# Nanobody variants against a Massilia DVUA0089 family protein

The target was a DVUA0089 family protein from Massilia sp. SGZ-792.

Target sequence, possibly a single domain: MKTALSLLTALLLHASVNAQATYEQSFNGHLELHNQVEYHTIPIYSGRGNLRVWTDSYTSAASFDPVITLWHNGARVAMSDDNQTVNPLYQHPRDAGLVLSALPLGTYVVTITAYPNFPLNNRIGGGFVYDAQTPVPIRGWCPPGAPGPVCRTDRHFSLHWTVQ

Starting nanobody, numbered sequentially along the chain: QVQLQESGGGLVQAGGSLRLSCTTSGLTSSLKSLSWFRQAPGEEREFVGAINLVVGLIDYADSVKGRFTISRDNAKNTFYLQMNSLKTEDTAVYYCAANKLSGIRYAKYYDYWGQGTQVTVSS

The predicted pose of the binder on its target:
């Protein structure tokens, strides 16, 4: 009985130390409207402040093209439109990704929007390019700008991050 | 599965103040915004303001900025609209609404609604 309790205690202590230094998170969801902004919080309260954030949901021209922006204390830290290098086995060139190191500790926010709905300025409260537009469902939305615009039908996003 | 209940409406003189309350209950973990809308007779529901439940950002319609304040008490599951400097054009039924989407100002995209509380501003 005492020996079994000692082994279990040692195992639990080992697991606790590893869990405190690194974690990862995955989310699946949908953007319903072309001007929707999807918000997620990323707590970084231990470790080295190393953050990887990426999408891997762009599968075809029917997919909306994700833009991710990282925020801290309301200020823009970084933004990605197209970056497949964070997890390249699973990302498409149109997926978004960020790799950051030595971030100050704190709670970060990542936003997901549909290209070309970029932040208007370097403050999260400053809003996004499409904020004033009448909402259009992603299904059937034809984004402007590219030669031969492609209407979207796939609202899905998958968002991942790791903290070290 | 989400229930919303407004209270605090009534009759007030122009220039006066009221505070509306909305209590939330049920399966609220998927909600991403709480909003106030209002509807005058013969009009469509109009956005008043919202709080983003993920990041705490508060958005107001231009017609109420500087006069109305949104706040929340998480311990009481209560969402407030403090209305100051009321005008006769603020007369409406006020609705609390909740949504699984963030940043949306259009009533048709809200999934959950309270029954409304009447606010009447007399001259």
């Amino acid at each position: 009985m005492k020996t079994a309790l000692s082994l279990l205690t040692a195992l639990l202590l080992h697991a606790s130390v590893n869990a405190q230094a690194t974690y990862e998170q995955s989310f699946n969801g949908h953007l319903e409207l072309h001007n929707q902004v999807e918000y997620h919080t990323i707590p970084i309260y231990s470790g080295r402040g190393n953050l990887r954030v990426w999408t891997d949901s762009y599968t075809s021209a029917a997919s909306f093209d994700p833009v991710i922006t990282l925020w801290h204390n309301g200020a823009r830290v970084a933004m990605s439109d197209d970056n497949q290098t964070v997890n390249p086995l699973y990302q498409h060139p149109r997926d978004a990704g960020l790799v950051l190191s030595a971030l100050p500790l704190g709670t970060y926010v990542v936003t997901i929007t549909a290209y070309p709905n970029f932040p208007l300025n370097n403050r999260i409260g400053g809003g996004f390019v499409y904020d004033a537009q009448t909402p259009v469902p992603i299904r059937g939305w034809c984004p402007p700008g590219a030669p031969g615009p492609v209407c979207r039908t796939d609202r899905h996003f998958s968002l991942h991050w790791t903290v070290q | 599965q989400v229930q919303l209940q407004e209270s605090g409406g009534g009759l007030v003189q122009a220039g006066g103040s009221l505070r509306l309350s909305c209590t939330t209950s049920g399966l609220t973990s998927s909600l991403k915004s709480l909003s106030w809308f209002r509807q005058a007779p013969g009009e469509e529901r109009e956005f008043v303001g919202a709080i983003n439940l993920v990041v705490g950002l508060i958005d107001y319609a231009d017609s109420v900025k500087g006069r109305f304040t949104i706040s929340r008490d998480n311990a009481k599951n209560t969402f407030y609209l403090q209305m100051n400097s009321l005008k006769t054009e603020d007369t409406a039924v006020y609705y609390c609404a909740a949504n699984k989407l963030s940043g949306i100002r259009y009533a048709k995209y809200y999934d959950y609604w309270g029954q409304g509380t009447q606010v009447t501003v007399s001259s």

All structures and binding outcomes here were predicted by computation, not measured.

## Contacts across the CDR loops

The first mutant combined S33E in CDR1, V54I in CDR2 and Y106T in CDR3, and its predicted affinity was higher. Binder position 33 had no steady contact as serine or glutamate. Ile54, slightly larger than valine, kept the packing against target Tyr39. Thr106 retained target Pro135 but lost the tyrosine's contact with Thr134, while binder Ser102 gained a hydrogen bond to the backbone of target Val37. No swap could be credited individually, and all three entered the working design.

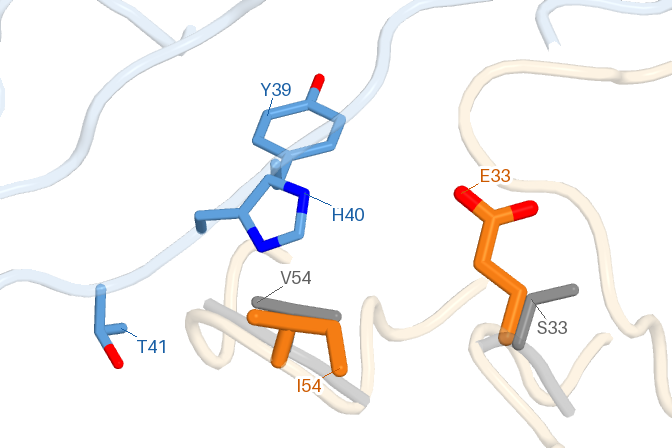
V54I and S33E near target Tyr39, His40 and Thr41, with old side chains gray, new ones orange and target residues blue. Here and below, any dashes link polar atoms that lie close in one sampled model; the description keeps to bonds found in a majority of the models.

L57K in CDR2, with L101P and I104Y in CDR3, gave a large predicted loss. Binder Leu57 had rested on target Tyr39, Leu101 on Glu32 and Gln36, and Ile104 on Leu33 and Gln36. The mutant could not be placed reliably on the target. An added charge, a constrained backbone or a bulky ring could each have disturbed this packing.

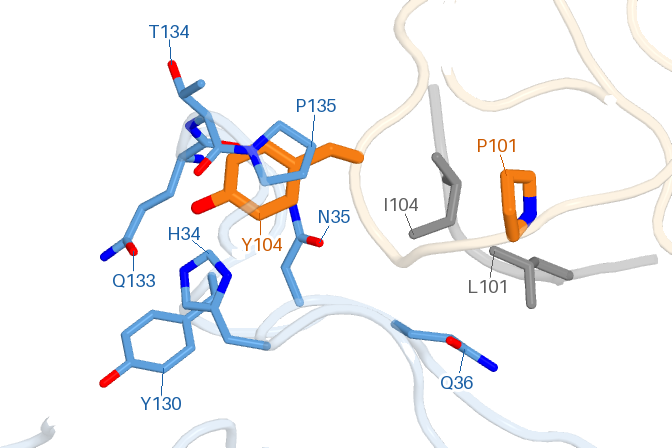
I104Y and L101P laid onto the earlier design's pose, near target Asn35, Gln36 and Pro135.

N52P, in CDR2, was predicted to be severely damaging. Binder Asn52 had touched target Tyr39, and no dependable binding pose remained with proline. Proline lacks a backbone amide hydrogen and restricts the chain, so it may have distorted the loop that presents Ile54 and Val55.

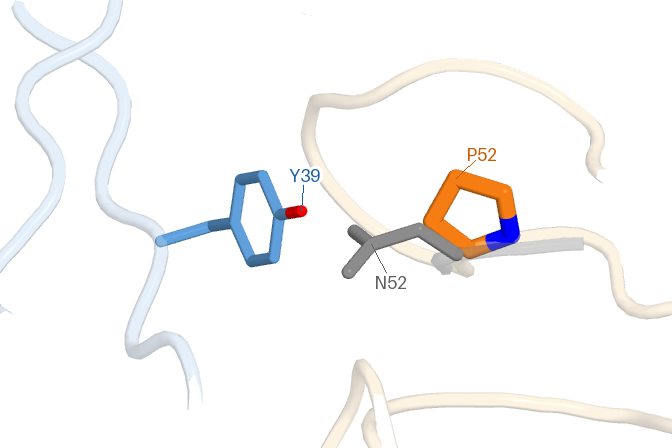
N52P laid onto the earlier design's pose, beside target Tyr39.

The CDR3 swap N99Q was predicted to be advantageous and was carried forward. Neither amide side chain made steady contact with the target, but binder Ile104 now also packed against target Asn35. The longer glutamine may have adjusted the loop indirectly, though the contacts did not establish a cause.

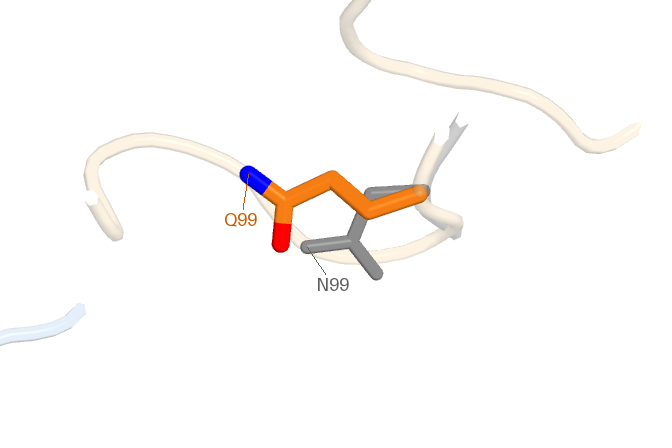
N99Q, with no target residue close enough to be drawn.

## The patches at target Tyr39 and Leu33

With I54Y in CDR2, predicted affinity was much lower than for the working design. Binder Ile54 had lain against target Tyr39, whereas the tyrosine mutant had no credible pose. Aromatic rings can stack, but this site probably suited the compact shape of valine or isoleucine better.

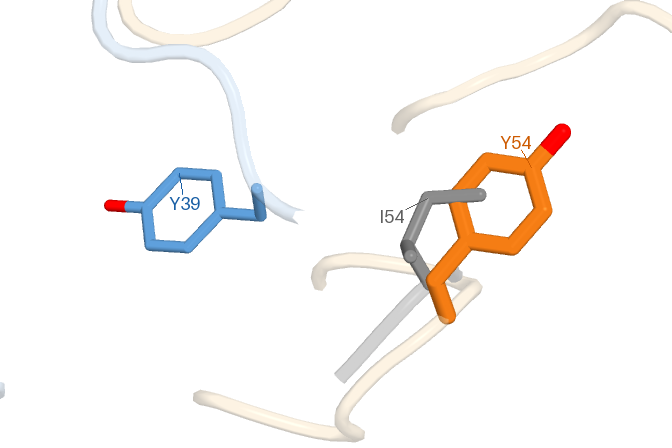
I54Y laid onto the earlier design's pose, beside target Tyr39.

A large predicted loss followed N52H in CDR2 together with L101P and Y109F in CDR3. Binder Asn52 had only grazed target Tyr39, Leu101 had packed against Glu32, Leu33 and Gln36, and Tyr109 against Leu33 and Pro135. The mutant's placement was uncertain. L101P recurred from an earlier unfavorable combination, making it a suspect, but the new imidazole and the missing hydroxyl were not ruled out.

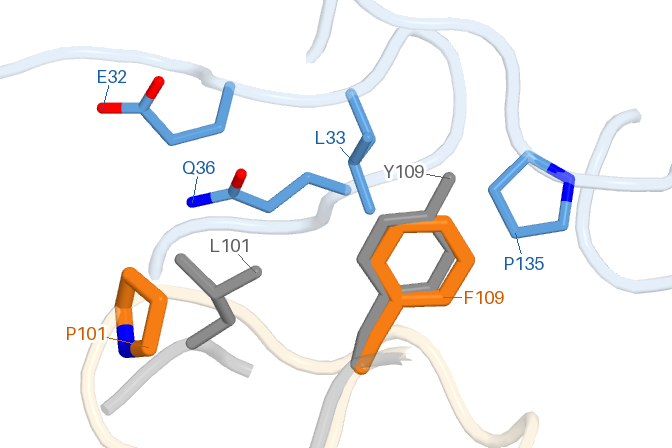
Y109F and L101P laid onto the earlier design's pose, near target Glu32, Leu33, Gln36 and Pro135.

The CDR2 swap V55L made predicted affinity far lower. Binder Val55 had fitted against target Tyr39 and Val109, both on strands, and leucine left no trustworthy pose. Both side chains are hydrophobic, so leucine's greater length and different branching were the likely problem.

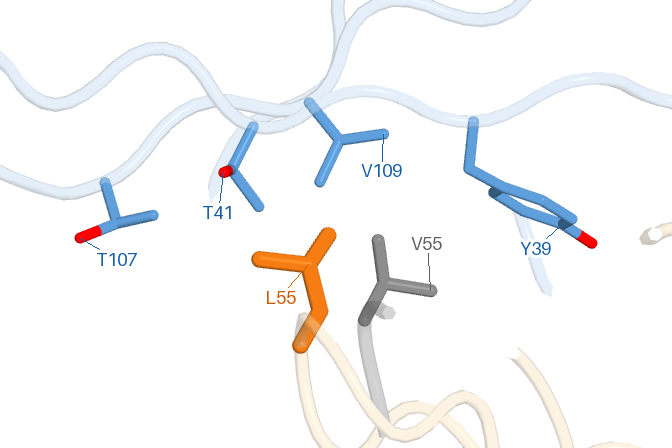
V55L near target Tyr39, Thr41, Thr107 and Val109.

Combining K32A in CDR1 with I54L and V55L in CDR2 was predicted to be very damaging. Alanine could not form binder Lys32's salt bridge to target Glu38, and the leucines reshaped the surface that had met Tyr39 and Val109. No convincing complex emerged. Since V55L alone had done comparable harm, the cost of the other swaps was unknown.

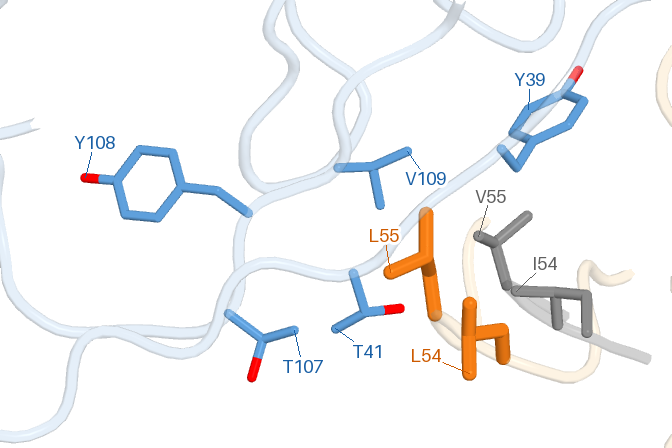
V55L and I54L near target Tyr39, Thr41 and Val109.

For L101Y in CDR3, the result was a large predicted loss. Binder Leu101 had nestled against the target loop bearing Glu32, Leu33 and Gln36, but the mutant had no well-defined binding position. A long, rigid ring may have fitted this surface less well than leucine's branched aliphatic chain.

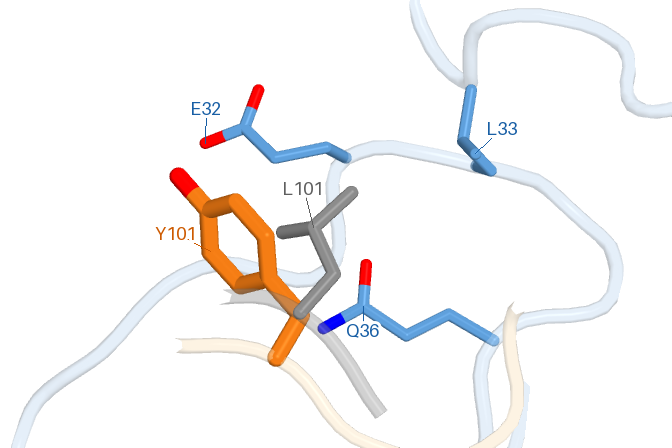
L101Y near target Glu32, Leu33 and Gln36.

## The middle of CDR3 and its surroundings

G103T was predicted to be strongly damaging. Binder Gly103 had only brushed target Asn35 and Val37, and threonine yielded no reliable pose. Threonine branches directly beside the backbone, which may have caused crowding or disfavored the loop's conformation.

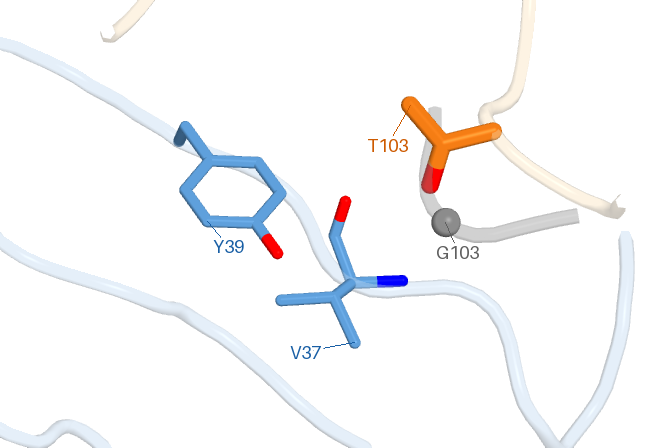
G103T laid onto the earlier design's pose, near target Val37 and Tyr39.

Predicted affinity was also far lower for the mutant carrying S102Q, G103L and R105Y. Binder Ser102 had packed against target Tyr39 and shared a backbone-to-backbone hydrogen bond with Val37. Gly103 had made only light contact, and Arg105 none that persisted. Enlarging adjacent small residues may have displaced the loop, but without a dependable pose the effects could not be separated.

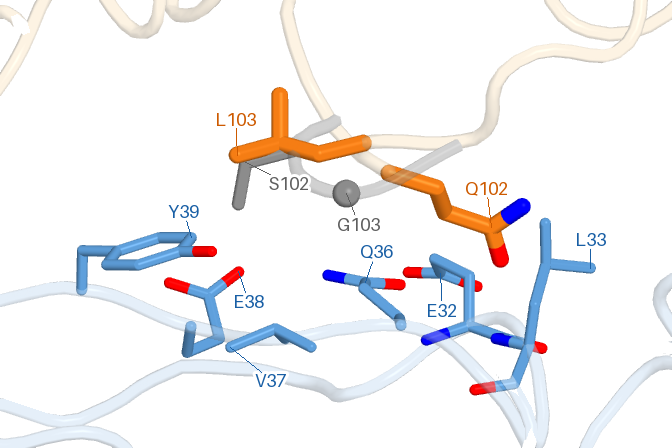
S102Q and G103L laid onto the earlier design's pose, near target Gln36, Val37, Glu38 and Tyr39.

I54K and L57T in CDR2, joined by S102N in CDR3, brought a steep predicted loss. All three original binder residues had touched target Tyr39, and Leu57 had also reached Ile124 in a helix. The mutant's position was unresolved. Replacing hydrophobic side chains with charged or polar ones plausibly weakened the packing, although the larger residue at 102 may have contributed.

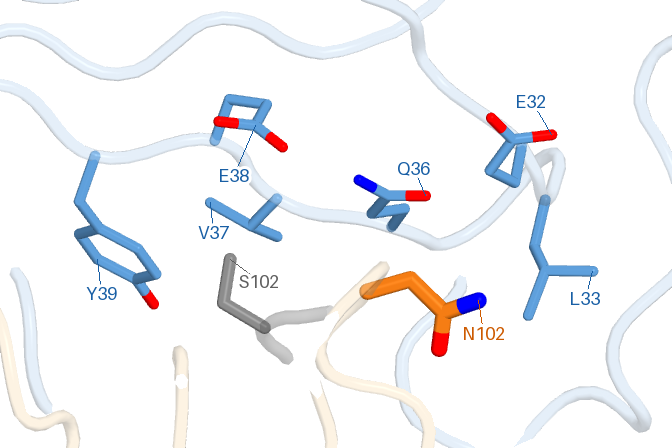
S102N laid onto the earlier design's pose, near target Gln36, Val37, Glu38 and Tyr39.

G103H produced a large predicted gain and joined the working design. Where glycine had hardly met the target, binder His103 packed against target Val37, Phe128 and Asp131 and hydrogen-bonded to Tyr39 and Asp131. These contacts apparently outweighed the loss of Ser102's backbone hydrogen bond to Val37. Histidine's flat ring combines a packing surface with polar nitrogens, which suited this mixed site. Threonine's earlier result therefore probably reflected shape and reach, since there was room for a larger residue.

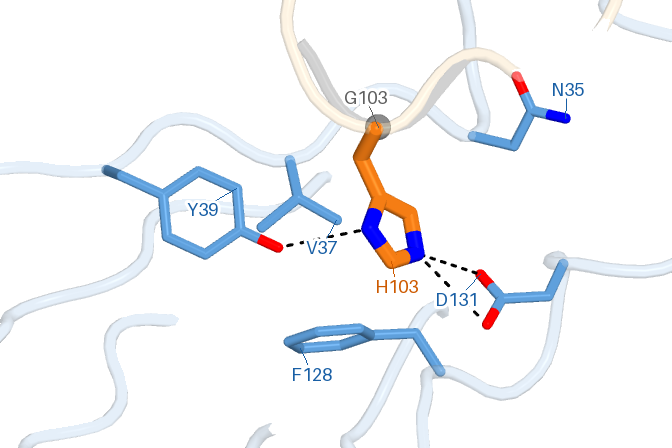
G103H among target Asn35, Val37, Tyr39, Phe128 and Asp131.

R105K was predicted to be tolerated, with essentially no change in affinity. Neither residue at this binder position held a steady target contact, and both carry a positive charge. The working design kept arginine.

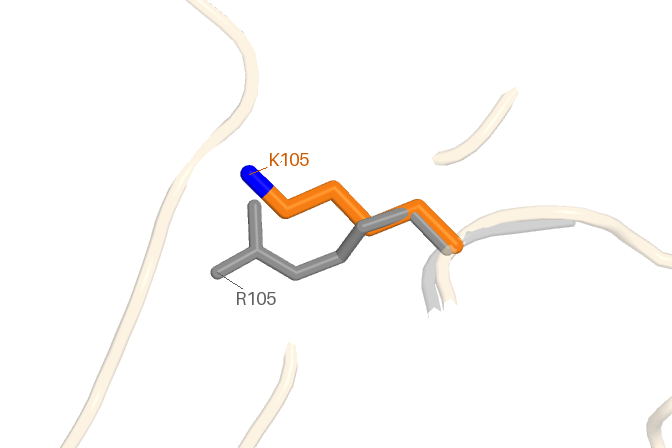
R105K, with no target residue near enough to be drawn.

With S102Y, predicted affinity was much lower. Binder Ser102 had still packed against target Tyr39, and the mutant could not be positioned with confidence. Tyrosine retained a hydroxyl but added a large ring, suggesting that space here was limited.

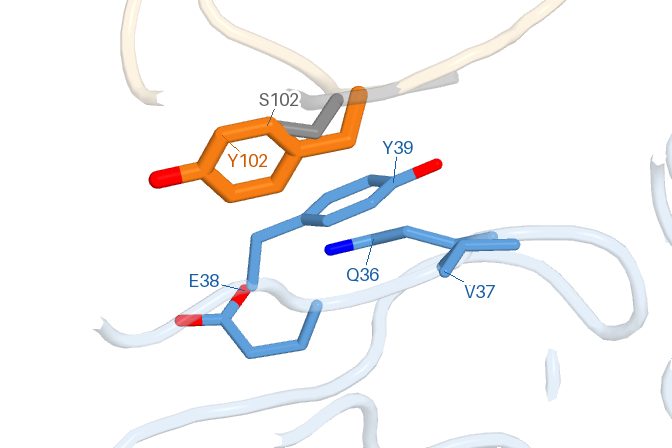
S102Y near target Gln36, Val37, Glu38 and Tyr39.

I54G in CDR2, with S102V and Y109F in CDR3, was predicted to be highly damaging. Glycine removed the binder side chain at 54 that had met target Tyr39, and valine added branching at 102 beside the same ring. Phenylalanine took the hydroxyl from the residue that had contacted Leu33 and Pro135. No reliable pose was obtained, and no single swap could be blamed.

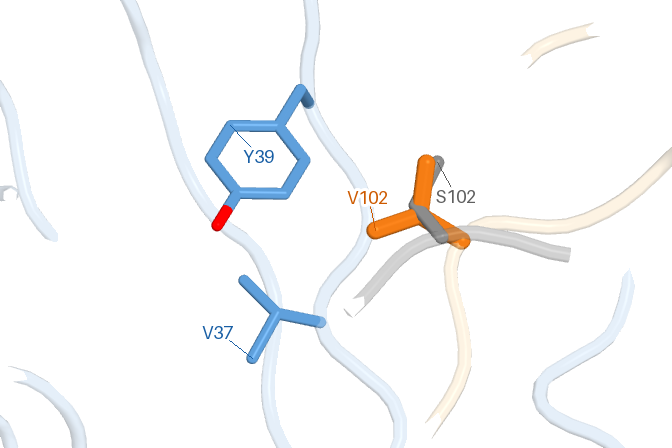
S102V laid onto the earlier design's pose, near target Val37 and Tyr39.

## The overall interface

The best design carried S33E, V54I, N99Q, G103H and Y106T. Its interface was modelled with confidence, and its predicted affinity was far higher than that of the starting nanobody.

Final sequence: QVQLQESGGGLVQAGGSLRLSCTTSGLTSSLKELSWFRQAPGEEREFVGAINLIVGLIDYADSVKGRFTISRDNAKNTFYLQMNSLKTEDTAVYYCAAQKLSHIRTAKYYDYWGQGTQVTVSS

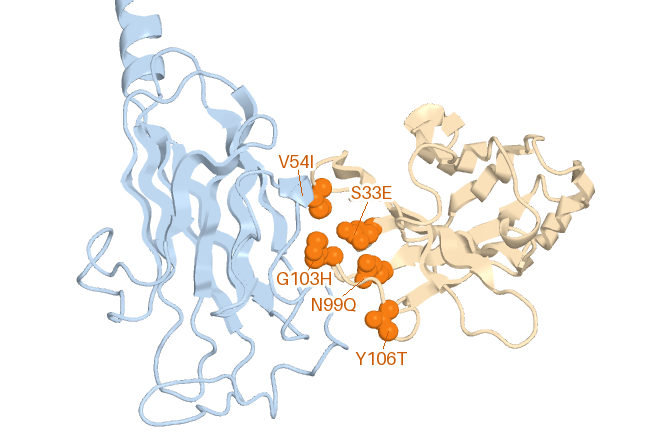
The final complex, with the target pale blue, the binder pale orange and side chains that differ from the start as orange spheres.

The predictions favor a binder that surrounds target Tyr39 with closely fitting side chains: isoleucine or valine at 54, valine at 55 and a small serine at 102. At 103 they favor histidine, which packs against target Val37 and Phe128 while hydrogen-bonding to Tyr39 and Asp131. Glutamine is preferred to asparagine at 99, apparently for an indirect reason, and 105 accepts arginine or lysine.

On the target loop from Glu32 to Gln36, the favored design places aliphatic Leu101 and Ile104. Binder Tyr109 spans target Leu33 and Pro135, Thr106 also meets Pro135, Leu57 covers Ile124, and Lys32 supplies a positive partner for Glu38. Of these binder residues, only Leu101 was tested alone.

The predictions argue against proline at 52, leucine at 55, threonine at 103, and tyrosine at 54, 101 or 102. Added bulk was favored where it supplied matching contacts, as with His103, and was generally disfavored where a side chain already lay against the target.